Side-chain replacements in a minibinder against a protein-tyrosine-phosphatase

The surface in question belongs to a protein-tyrosine-phosphatase from Pseudomonadota. It brings the amino terminus together with parts of strands, loops and helices, and it mixes nonpolar side chains with charged ones.

The target sequence is: MFNRILVVCMGNICRSPLAEAALRALLPNKAIASAGIATEPSGLVEHGADSMMKMVSETQGFDLSEHRAQQLTQNLCDEHDLILVMEPAHIDLVATIAPNARHKTLMLGQWSVGTIDDPYQKNKQAFDVALQQILKASRQWAQKIG

The starting binder, 69 residues long, is: SFREELEAMDSAEALEEWAKLVKTARSVMKNRGSYGPAEYKRLSTEAEARLDMAREVLIERFAEMLANQ

Backbone model:
């Protein structure tokens, strides 16, 4: 069930790189990728993961050092069976880029966590909260689709 | 009706049905060059309508479960 999963946030430097790593670890036989809704207009294409997100992720055993941010496109959406976003508003933003993708888009936090707020440029506590939410949400998805 | 069929499924069955519908919709889109325009429109409209119903049922069911806990 769902062999190709795309995890999406705004920049593809904080939330979705960790979610991608977590889902890859939980679902080793599936193709997991990530992208950002606004990576290109934010000047972030090919940037690594946020340094604070890399640091807090490492404490949980996740190495984000090879991550390179990419812009969400219609083609990326078409290549994946399930699209997981961080916030309800992201569903509409994904549909603006790829209208036919709305039907396979849900929140990563759909099952209990809810919205996973953007920790970008906030303090370490914000990153720790986002990390815990992402890991919990990823485990819940893996339990349902693994 | 198809919606009634979905509502009769348990959560695991409904999620599995949604996954099958996503595969169907993807197949229709990938093979669009094999259809005439009217056939493609009919197939894609039907696939999208079923997808929308399944997604909505899943969202409503989980929202109801959370509200009752």
């Amino acid at each position: 069930m769902f062999n190709r999963i795309l995890v999406v946030c705004m920049g593809n430097i904080c939330r979705s790189p960790l979610a991608e790593a977590a889902l890859r670890a939980l679902l080793p036989n599936k193709a997991i990728a990530s992208a950002g809704i606004a990576t290109e207009p934010s000047g972030l294409v090919e940037h690594g993961a946020d340094s604070m997100m890399k640091m807090v992720s490492e404490t949980q055993g996740f190495d984000l050092s090879e991550h390179r941010a990419q812009q969400l496109t219609q083609n990326l959406c078409d290549e994946h069976d399930l699209i997981l976003v961080m916030e309800p508003a992201h569903i509409d933003l994904v549909a603006t880029i790829a209208p036919n993708a709305r039907h396979k888009t849900l929140m990563l936090g759909q099952w209990s966590v809810g919205t996973i707020d953007d920790p970008y440029q906030k303090n370490k506590q914000a990153f720790d909260v986002a990390l815990q939410q992402i890991l919990k949400a990823s485990r819940q998805w893996a339990q349902k689709i693994g | 009706s198809f919606r009634e069929e979905l509502e009769a499924m348990d959560s695991a069955e409904a999620l599995e049905e949604w996954a099958k519908l996503v595969k169907t919709a993807r197949s229709v889109m990938k093979n669009r060059g094999s259809y005439g325009p009217a056939e493609y429109k009919r197939l894609s409209t039907e696939a999208e309508a079923r997808l929308d119903m399944a997604r909505e049922v899943l969202i409503e069911r989980f929202a109801e479960m959370l509200a009752n806990q």

All structures and binding effects here are computed, and none is measured. Each candidate is made from the best binder so far, the working design. At first this is the starting binder, which cannot be placed reliably on the target.

The first candidate, with glutamate in place of Leu15 in the binder's second helix, is predicted to lose affinity. Neither version docks convincingly, so contacts cannot explain the difference.

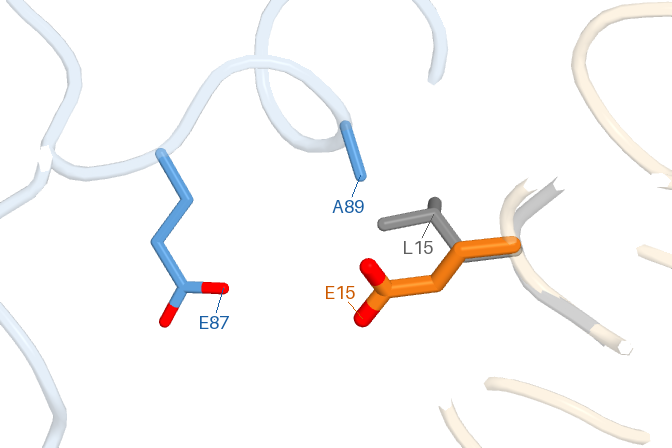
Glutamate in place of Leu15, with the old binder laid onto the new pose, the old side chain gray, the new one orange, and target Glu87 and Ala89 blue. Each close-up shows one of several predicted models, with close polar atoms joined by dashes; the text goes by what most predictions agree on, which may be fewer bonds.

Introduce lysine in place of Leu15 and threonine in place of Val22, and predicted binding declines. Both make the second helix more polar, but again there is no dependable complex to interpret.

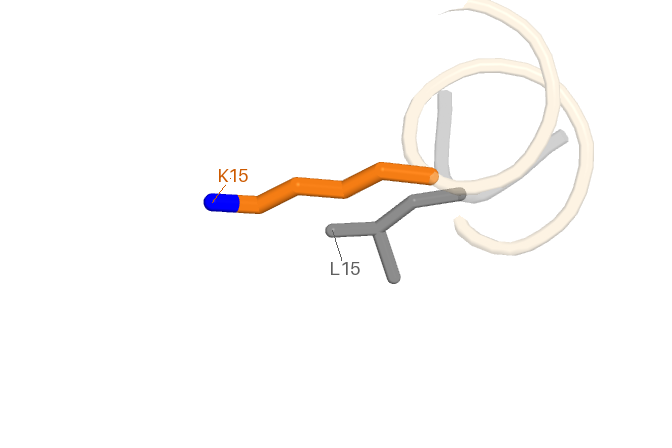
Lysine in place of Leu15, with the old binder laid onto the new pose and no target residue near enough to draw.

With isoleucine in place of Glu48 and lysine in place of Arg61, both in the third helix, the binder is expected to bind far more avidly. A defined complex appears, in which Ile48 grazes target Asn100 and His103 while Lys61 makes no lasting contact. Shedding a carboxylate beside that loop may help, though the two replacements are not separated. Both enter the working design.

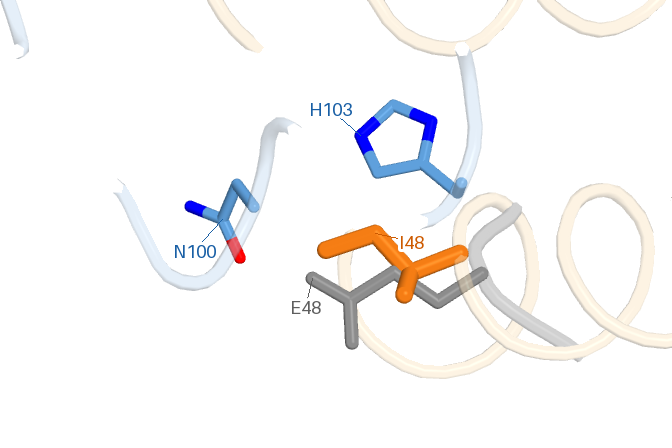
Isoleucine in place of Glu48, with target Asn100 and His103.

For glycine in place of Arg55, predicted affinity is badly compromised. The arginine hydrogen-bonds to the backbone of target Arg102 and Thr105 and lies against His103. Glycine has no side chain to do this and may also loosen the helix, which could explain why the binder no longer docks reliably.

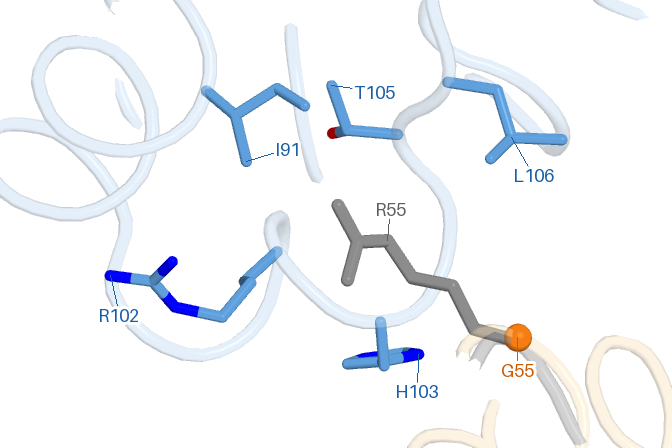
Glycine in place of Arg55, laid onto the earlier pose, with target Arg102, His103 and Thr105.

The candidate with phenylalanine in place of Leu15 and glutamate in place of Arg26 is predicted to lose much affinity. Leu15 nestles among target Met1, Phe2, Trp111 and Lys144, and Arg26 lies against the like-charged target Arg4. Glutamate would seem a better neighbor for that arginine, yet the placement becomes uncertain. The new ring may crowd the leucine's site, but either replacement could be responsible.

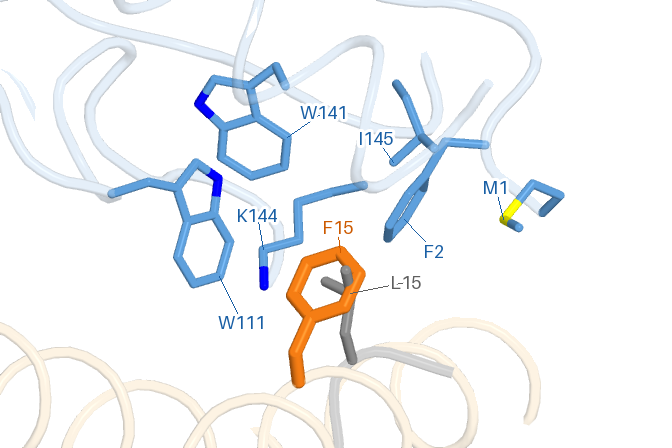
Phenylalanine in place of Leu15, with target Met1, Phe2, Trp111 and Lys144.

Put glutamine in place of Asp52 and phenylalanine in place of Leu66, and modelled binding declines. Position 52 still touches target His103, which binder Trp18 now also leans on. Phe66 reaches target Gln110 and Trp111 as well as the leucine's partner, Ser112. These added contacts do not explain the loss.

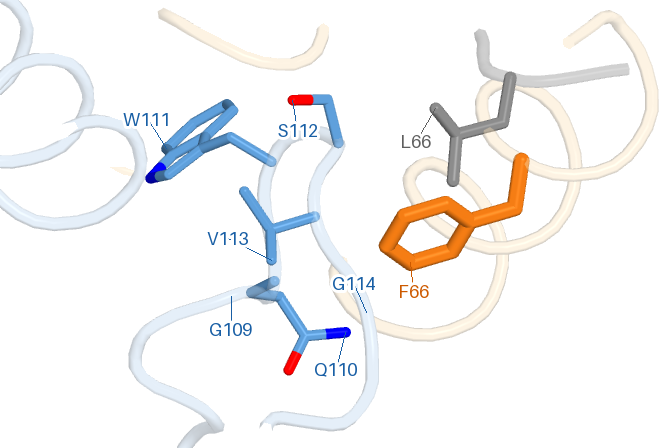
Phenylalanine in place of Leu66, with target Gln110, Trp111 and Ser112.

The binder with tryptophan in place of Arg26 and histidine in place of Ile59 is expected to bind far less avidly. In the working design Arg26 meets target Arg4 and Ile59 meets target Leu106, whereas the candidate has no settled position. A polar ring may suit Leu106 poorly, or the tryptophan may be too bulky.

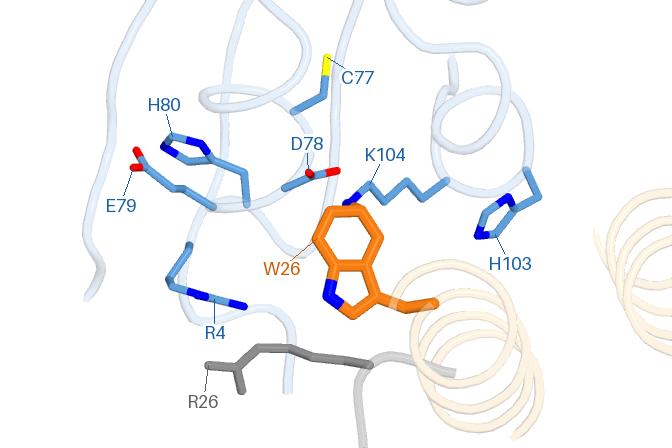
Tryptophan in place of Arg26, with target Arg4, Asp78 and Glu79.

With isoleucine in place of Phe62, predicted affinity is greatly improved. Both side chains touch target Gln110 and Trp111, but binder Leu66 now reaches Trp111 too. The smaller, branched residue probably lets the third helix fit this loop more snugly. Ile62 joins the working design.

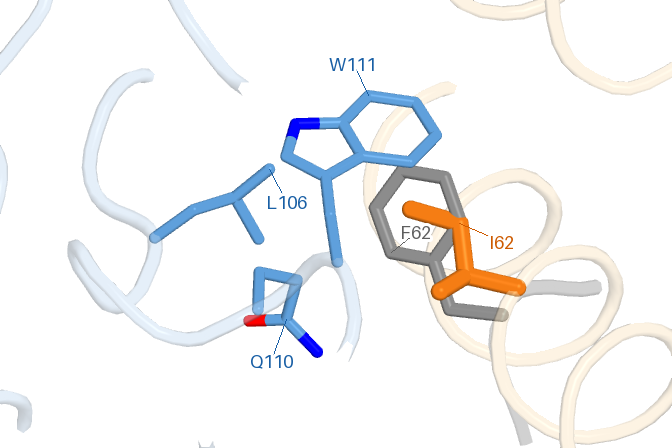
Isoleucine in place of Phe62, with target Leu106, Gln110 and Trp111.

The candidate with asparagine in place of Ile59 and tyrosine in place of Ile62 is predicted to suffer a large loss of affinity. The isoleucines cover target Leu106, Gln110 and Trp111, and without them no reliable complex forms. An amide against leucine and a ring back at position 62 are both plausible causes.

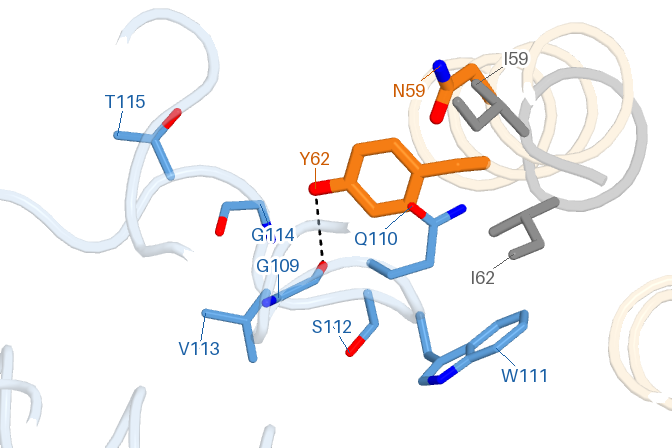
Asparagine in place of Ile59 and tyrosine in place of Ile62, with target Gln110, Trp111 and Ser112.

Introduce tyrosine in place of Glu16 and methionine in place of Ala19, and computed binding falls. Both positions keep touching target Met1, and position 19 keeps Phe2. Binder Val22 gains target Phe2 and binder Arg26 forms a salt bridge with target Asp81, but binder Leu15 loses Met1 and Phe2. The larger side chains may displace the leucine from the target's amino terminus.

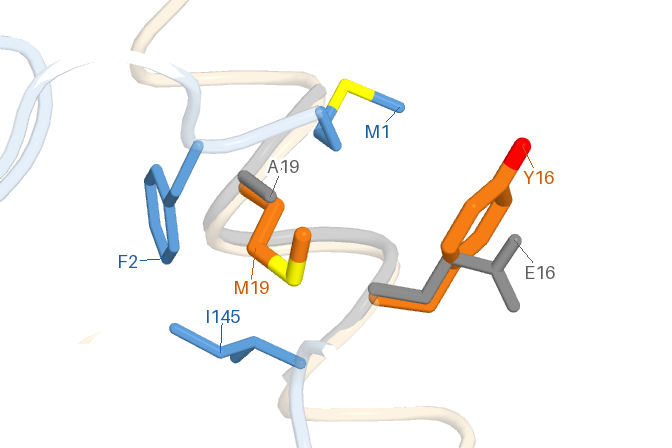
Tyrosine in place of Glu16 and methionine in place of Ala19, with target Met1, Phe2 and Ile145.

With isoleucine in place of Ala19 and arginine in place of Val22, the binder is expected to hold much less tightly. Ala19 sits against target Met1 and Phe2, and Val22 against target Asp81. Arginine could in principle pair with that aspartate, but the docking becomes uncertain, perhaps because there is too little room for the added bulk.

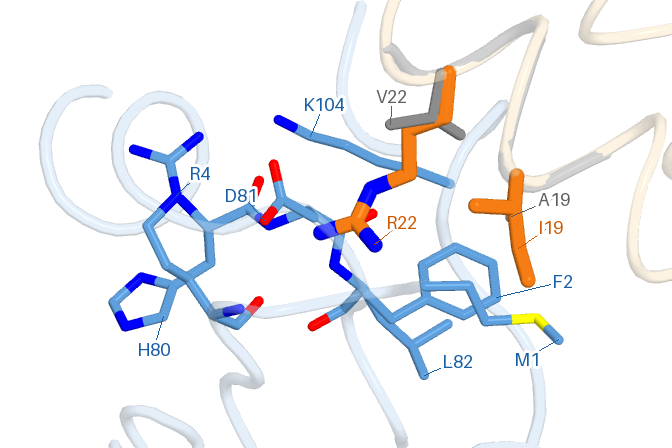
Isoleucine in place of Ala19 and arginine in place of Val22, laid onto the earlier pose, with target Met1, Phe2 and Asp81.

For tyrosine in place of Trp18 and phenylalanine in place of Ile62, predicted affinity is severely compromised. Tyrosine retains the tryptophan's hydrogen bond to the target His103 backbone and its contacts with Phe2 and Leu106, and it rests against His103, but it misses Leu82 and Lys104. Binder Arg26 also leaves target Arg4. Phe62 keeps the same partners yet undoes a large gain, so the tyrosine's share is unclear.

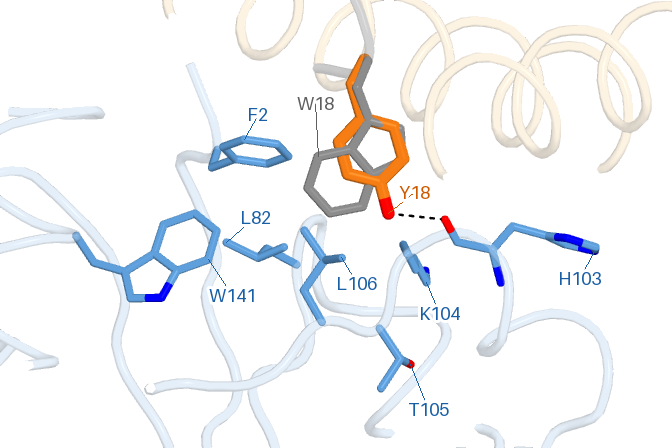
Tyrosine in place of Trp18, with target Phe2, Leu82, His103, Lys104 and Leu106.

The candidate with valine in place of Trp18 and lysine in place of Val22 is predicted to lose a great deal of affinity. Valine can neither span the indole's site nor donate its hydrogen bond. Lysine adds length and charge near target Asp81, and together they leave the binder without a clear placement.

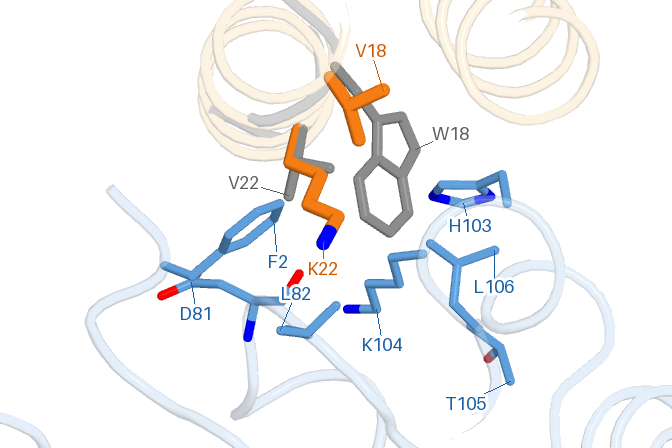
Valine in place of Trp18 and lysine in place of Val22, laid onto the earlier pose, with target Phe2, Asp81 and Leu82.

Put glutamate in place of Ile48 and alanine in place of Arg55, and predicted binding drops steeply. The carboxylate returns to the position facing target Asn100 and His103, while alanine cannot make the arginine's backbone hydrogen bonds. The complex becomes ill-defined, consistent with the earlier results at both positions.

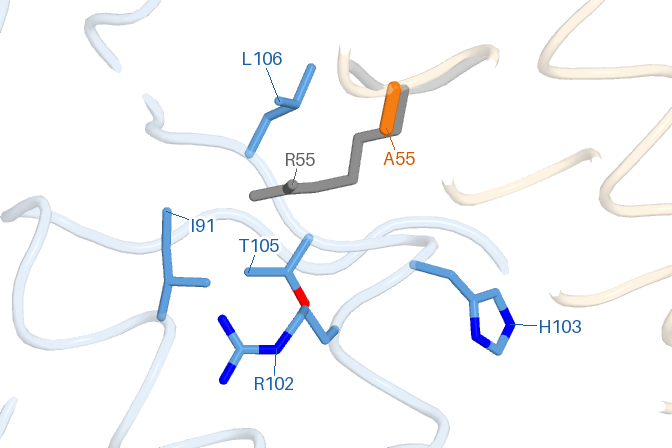
Alanine in place of Arg55, laid onto the earlier pose, with target Arg102, His103, Thr105 and Leu106.

The binder with isoleucine in place of Ser11 and alanine in place of Leu51 is expected to bind more avidly. Serine only brushes target Trp111, whereas isoleucine rests against it, and alanine keeps the leucine's contact with target His103. Binder Val22, Ile48 and Arg55 settle onto target Phe2, Asn100 and Arg102 respectively, although Leu15 loses Phe2. Better cover of the indole or less bulk beside the histidine could account for the gain. Both replacements pass into the working design.

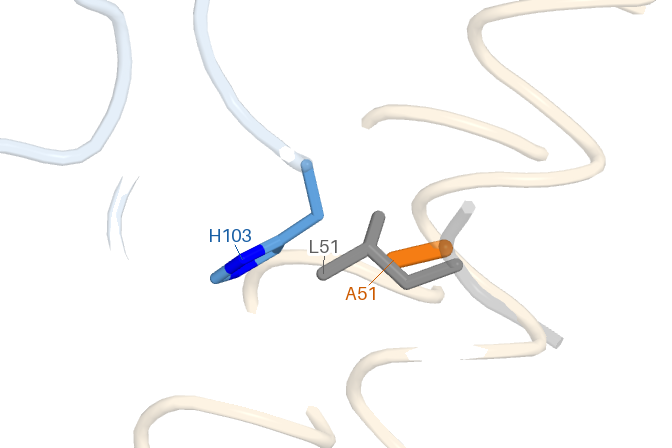
Alanine in place of Leu51, with target His103.

With lysine in place of Leu66, predicted affinity is essentially unaltered. Lysine keeps target Ser112 and gives up Trp111, suggesting that this contact near the helix end matters little. The working design retains leucine.

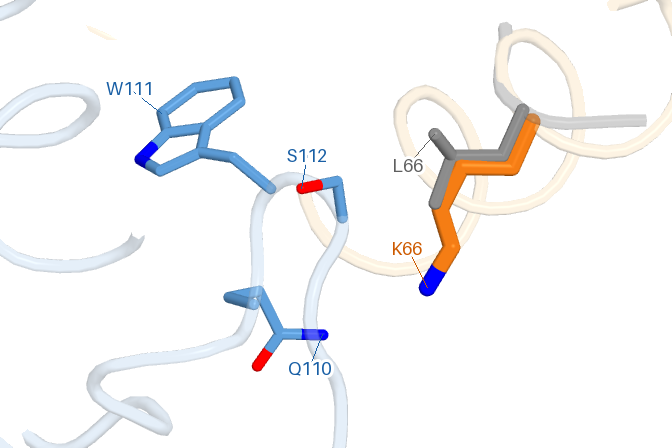
Lysine in place of Leu66, with target Gln110, Trp111 and Ser112.

The candidate with tryptophan in place of Ile62 is predicted to lose affinity. The indole stays on target Trp111, hydrogen-bonds to its backbone and trades Gln110 for Lys144. However, binder Leu15 and Leu66 both lose Trp111, and Arg55 loses its bond to target Thr105. The large ring seems to fit at the expense of the wider interface.

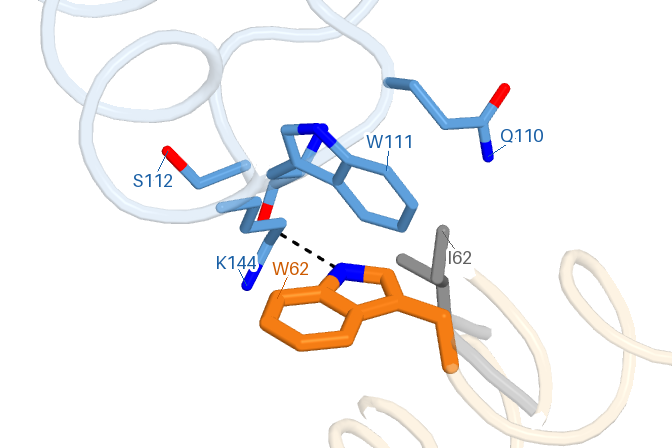
Tryptophan in place of Ile62, with target Gln110, Trp111 and Lys144.

Introduce serine in place of Asp52, and modelled binding hardly shifts. Aspartate lies against target His103 and serine only skims it, so neither the charge nor the fuller contact appears important. Asp52 stays.

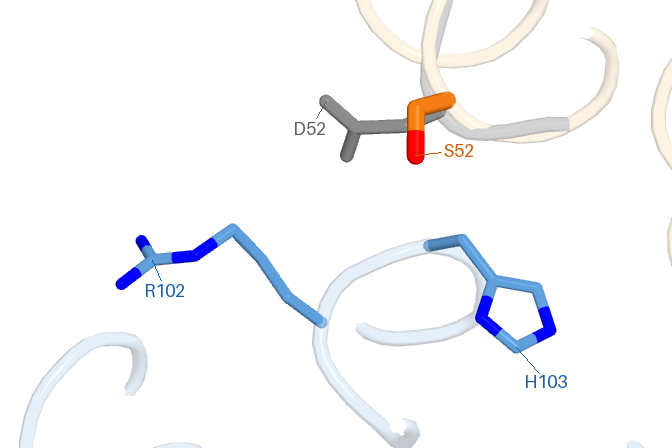
Serine in place of Asp52, with target Arg102 and His103.

The best design overall carries Ile11, Ile48, Ala51, Lys61 and Ile62. It has a confidently modelled interface and is predicted to bind far better than the start.

Its sequence is: SFREELEAMDIAEALEEWAKLVKTARSVMKNRGSYGPAEYKRLSTEAIARADMAREVLIEKIAEMLANQ

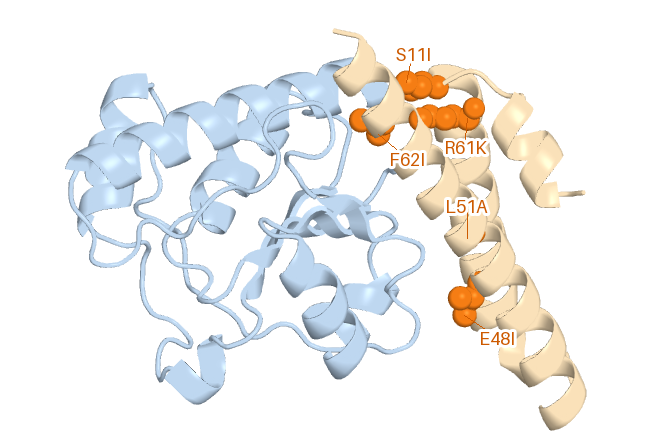
The final complex, with the target pale blue, the binder pale orange and side chains that differ from the start as orange spheres.

The predictions favor a binder that lays two helices across target Phe2, Leu106, Trp111 and the His103 loop. On the second helix they favor tryptophan at 18, with its broad contacts and backbone hydrogen bond, aliphatic residues at 11 and 15, and small ones at 19 and 22. On the third they favor arginine at 55 to reach the target backbone, isoleucine at 48, 59 and 62, and alanine at 51. Many of these preferences rest on paired replacements, and the clearest are at 55 and 62. Serine at 52 and lysine at 66 are tolerated. The predictions argue against aromatic rings at 62, charge at 15, added bulk at 19 and 22, and shortening Trp18 or Arg55.